Minibinder variants against bacterial RNA-binding protein S4

The target is bacterial RNA-binding protein S4: MEPPSSLRVDKWLWAARFFKTRSLAAAACAGGKVDVNDDAAKPARLVRPGDVIKVTLPQGRRRVARVLVLDDRRGSGEAARRLYEDLTPPEPPRIRQARPPLRPPGAGRPTKRERRDIDQLRGR

The starting binder is: SRWARRIDRIVSSARDADEILNRMFDLMVREGVISRRLAEKMKREVERDLRELPPASDAEMRRELKEFFILAVFLILPQ

Predicted complex (target, then binder):
């Protein structure tokens, strides 16, 4: 069985267990949360070994991975970790700091760009 | 956040994974986060994942589903 020579980034992210489902991986790409080699990647963007993928996560976190293996199957967590080299920067040392004043939970008004993103996710 | 609390409440109080999935996807559709069609597709995908890669324990199942829904809301709703 030969591995593919390229693979859609959304499928690879699912296989590597960055996202539990293919649909969520595609949504992350469509929403601009996934970069491949510093460019925003659409769900169908093809990736190859050596590409660097950056995923934006809640609370300002990011994951950075170099693609090692193009496997289109989703295995265990251990198998998934073999698909990439983790390049995520370590967290800074723990430092106690005064918490800034809380802002009220805002009902953020959707912008024109955010509406377009939502429409894309609704299955055009 | 309000979504984090709602997710935690459902995940910790539901009897099993089926109830977590039903209550969470119904809530997300009711709140306009996702369409009914996308909710049904995602639910089938999660159900398949749980069958093919079962969590090692009930606690792990709940942790995985909590993380899934927190992330889904983050990815879909505006910042």

All structures and binding effects described here are computed, and however reasonable they look, none has been measured.

The first mutant has F to V at position 74, in the binder's fourth helix, and comes out behind in the prediction. F74 lies against target K33, T56, L57 and P58, whereas valine reaches only P58 and the binder shifts. The small side chain probably cannot span this patch.

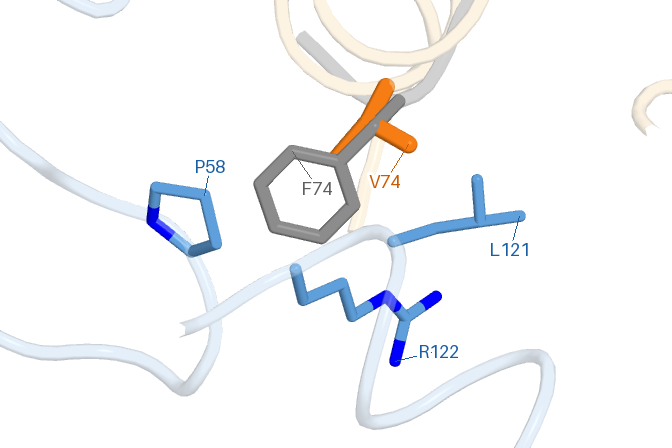
F to V at position 74, with the old side chain gray, the new one orange, and target P58, L121 and R122 blue. Here and below, any dashes link polar atoms that lie close in one sampled model; the text counts only contacts that most of the models share.

With M to N at position 42, in the third helix, predicted affinity is lower. Methionine rests on target S23 and L24, while asparagine hydrogen-bonds to target T21 instead. The polar contact apparently does not repay the lost packing.

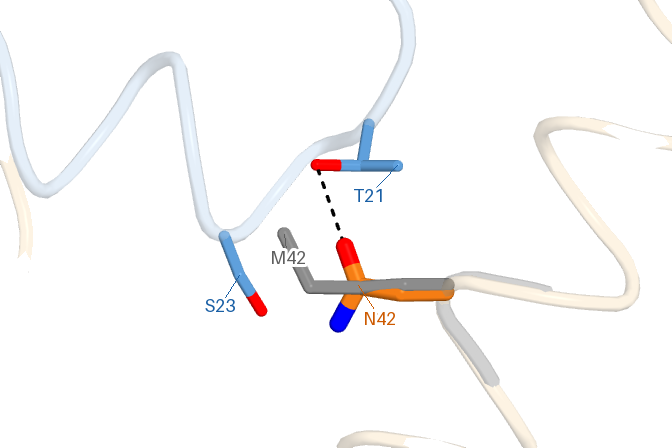
M to N at position 42, beside target T21 and S23.

Combining E to R at position 45 with L to D at position 50, both in the third helix, has a strongly negative predicted effect. E45 hydrogen-bonds to target T21 and S23, including the S23 backbone. Arginine loses these bonds and brings a positive charge near target R22, and the binder docks differently. Position 50 has no lasting target contact either way, though aspartate could disturb the binder's fold.

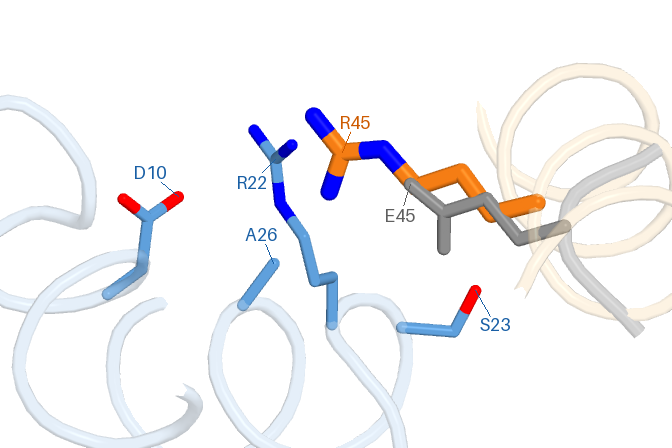
E to R at position 45, with target D10, R22, S23 and A26.

The mutant with V to R at position 46 and I to F at position 76 falls behind the parent sequence in the prediction. Binder F76 gains a contact with target A27. However, where V46 only grazes target K20 and T21, arginine presses against K20, and the salt bridge from binder D49 to that lysine disappears. Charge repulsion is a plausible cause.

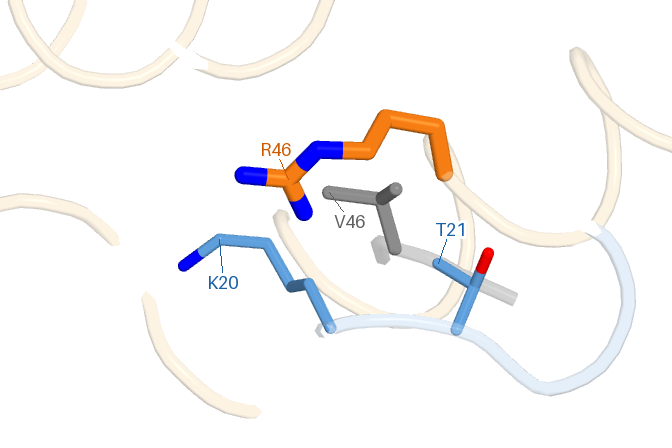
V to R at position 46, near target K20 and T21.

E to N at position 45, made alone, gives much lower predicted affinity. The shorter, neutral asparagine only brushes target S23, and binder D49 loses target K20 as the binder moves. Glutamate's reach and charge both seem to suit the hydroxyls and backbone at target T21 and S23.

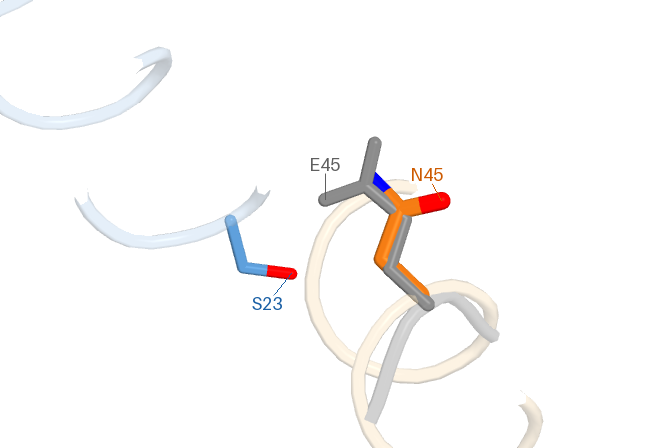
E to N at position 45, next to target S23.

A to V at position 72 and L to R at position 75 together come out far behind in the prediction. In the parent sequence, A72 just reaches target L24, and L75 sits among target F19, L24, A28 and K33. The mutant cannot be placed reliably, so its contacts are unknown, but arginine would be expected to fit poorly on a greasy patch bordered by lysine.

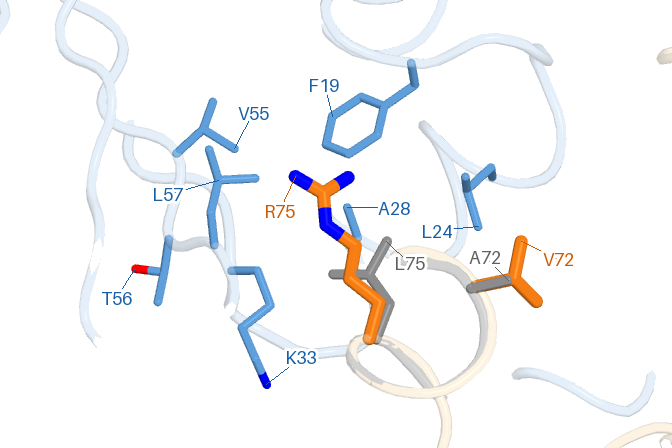
A to V at position 72 and L to R at position 75, overlaid on the parent pose near target F19, L24, A28 and K33.

For F to M at position 74, the predicted effect is large and negative. Like valine, methionine keeps target P58 but lets go of K33, T56 and L57. Being hydrophobic is apparently not enough here, and the broad ring may be what counts.

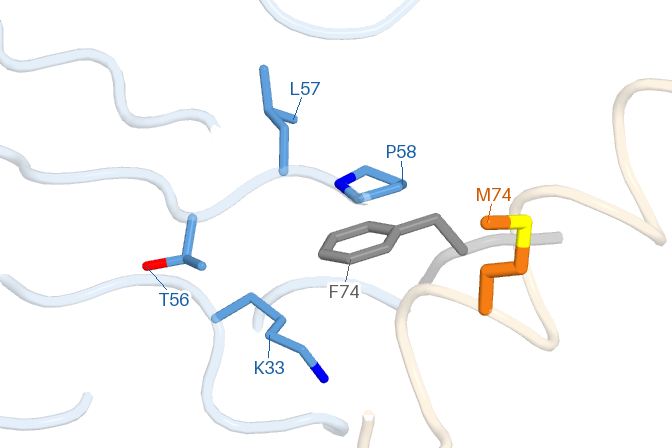
F to M at position 74, with target K33, T56, L57 and P58.

Pairing E to Q at position 45 with P to N at position 78 lowers predicted affinity sharply. Glutamine leans on target R22 without making glutamate's hydrogen bonds, while N78, in the binder's tail, only skims target G31 and K33. As glutamine matches glutamate in length, charge may matter, although the replacements are not tested separately.

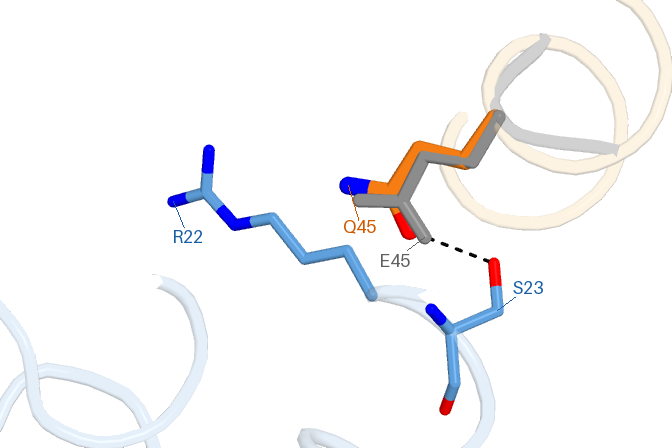
E to Q at position 45, beside target R22 and S23.

F to Y at position 68, in the fourth helix, comes out far ahead in the prediction, and this mutant becomes the parent sequence. Phenylalanine touches target K20, T21 and L24, and tyrosine only L24. The binder shifts, and the backbones of its F74 and L75 gain hydrogen bonds to target K33, while its D49 loses the salt bridge to target K20. These mixed changes do not readily explain so large a gain.

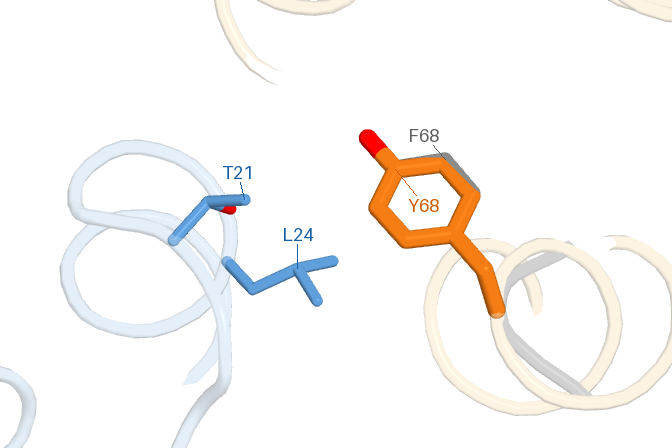
F to Y at position 68, near target T21 and L24.

With E to W at position 45 and L to W at position 71, predicted affinity is far below that of the new parent sequence. W45 lies on target S23 and A26 without the hydrogen bonds. W71 adds target L24 to its P58 contact, but nearby binder F74 loses target K33 and T56. The bulky rings may push the binder out of position.

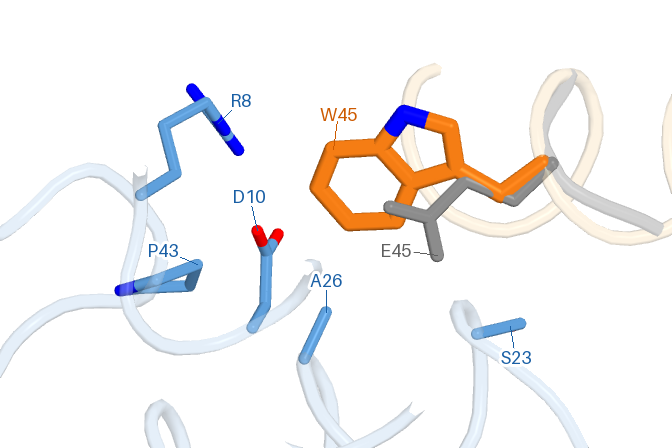
E to W at position 45, with target R8, D10, S23, A26 and P43.

E to D at position 45 plus L to F at position 71 has a strongly negative predicted effect. Aspartate keeps the hydrogen bonds to target S23 but not to T21. F71 reaches target F19 and L57 as well as P58, while binder L75 loses its packing against target K33. The shorter acid, the larger ring or both could be responsible.

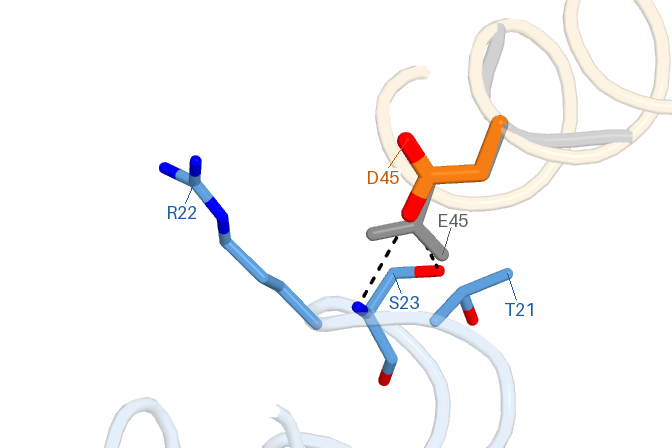
E to D at position 45, beside target T21, R22 and S23.

The mutant carrying E to S at position 45 and L to M at position 75 comes out far behind in the prediction. No dependable bound arrangement emerges. Serine is probably too short to reproduce glutamate's bonds to target T21 and S23, and methionine's share in the result is unknown.

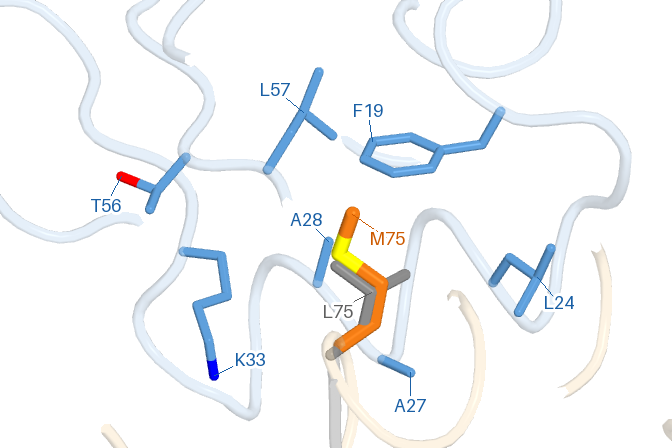
L to M at position 75, overlaid on the parent pose among target F19, L24, A27, A28 and K33.

L to G at position 71 with F to L at position 74 gives much lower predicted affinity. Again the binder has no trustworthy placement. Both original residues contact target P58, and F74 covers the neighbouring strand residues too, so shrinking them likely removes important packing. Glycine may also loosen the helix.

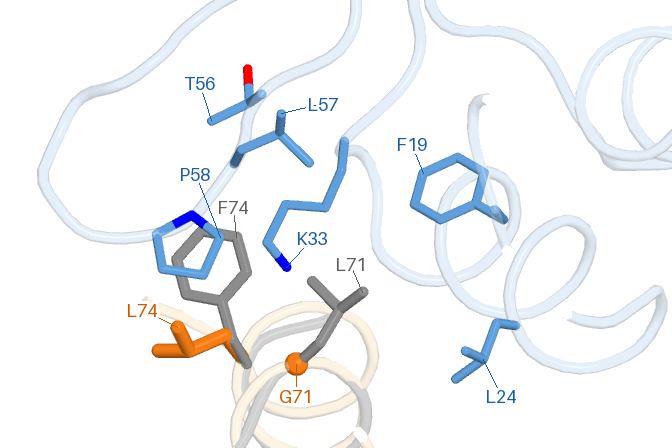
L to G at position 71 and F to L at position 74, overlaid on the parent pose near target K33, T56, L57 and P58.

For L to E at position 53 and L to F at position 75, the predicted effect is positive, and both replacements join Y68 in the parent sequence. Binder L53, in a loop, has no stable target contact, whereas glutamate forms salt bridges with target R17 and R74. F75 keeps leucine's packing partners and adds target A27. Binder D49 also regains its bridges to target K20 and R74, though backbone hydrogen bonds to target K33 are lost. Charge pairing and fuller packing may both contribute.

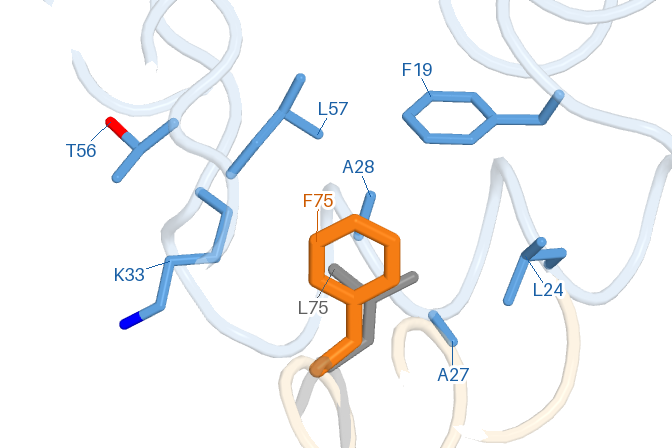
L to F at position 75, among target F19, L24, A27, A28 and K33.

D to Q at position 49 together with E to D at position 53 puts the mutant far behind in the prediction. Neither new residue holds on to the target, so their salt bridges to target R17, K20 and R74 vanish, and binder E64 loses target K20 as well. This basic patch seems to need acids that can reach it.

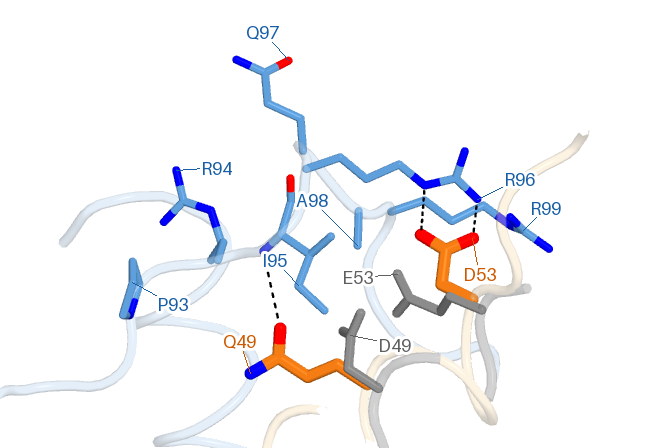
D to Q at position 49 and E to D at position 53, with target P93 through R99.

With E to L at position 45 and E to D at position 53, predicted affinity is much lower. Leucine touches target S23, but its side chain cannot hydrogen-bond, and D53 again lacks the bridges to target R17 and R74. Binder D49 leaves target K20 and R74 for S23, which suggests that the whole acidic face has slipped.

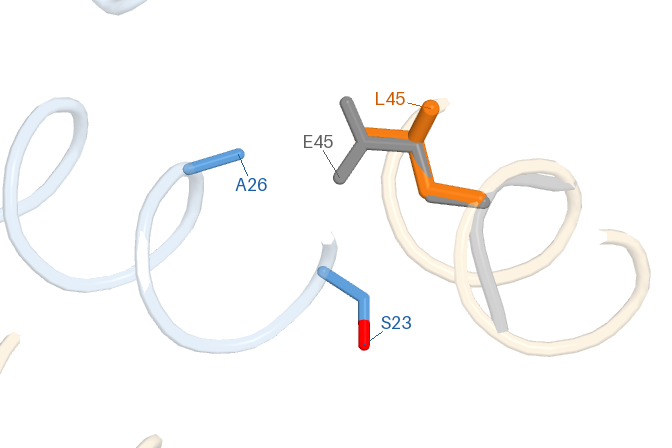
E to L at position 45, near target S23 and A26.

The best design overall carries F to Y at position 68, L to E at position 53 and L to F at position 75. It comes out far ahead of the start in the prediction, with a confidently modelled interface.

Its sequence is: SRWARRIDRIVSSARDADEILNRMFDLMVREGVISRRLAEKMKREVERDLREEPPASDAEMRRELKEYFILAVFFILPQ

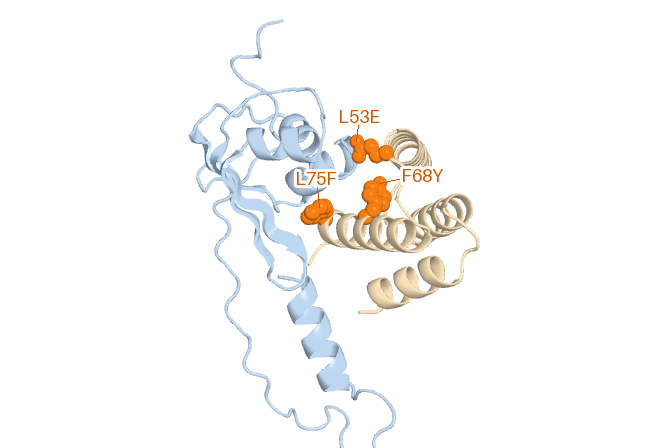
The final complex, with the target pale blue, the binder pale orange, and binder E53, Y68 and F75 as orange spheres.

Against this target, the predictions favor an acidic face beside a hydrophobic one. Binder position 45 needs glutamate to hydrogen-bond with target T21 and S23, and every mutant that changes it, alone or in a pair, falls far behind. Binder D49, E53 and E64 supply the negative charge for the patch formed by target R17, K20 and R74.

On the binder's fourth helix, the predictions favor tyrosine at 68 against target K20 and L24, leucine at 71 against target F19, L24 and P58, and phenylalanine at 74 across target K33 and T56 to P58. Phenylalanine at 75 fits the patch around target F19 and A28, though it is tested only alongside E53. The changes to avoid are smaller or non-aromatic side chains at 74, asparagine at 42 and, judging from paired replacements, positive charge near target K20, R22 or K33 and shortened or neutralized acids.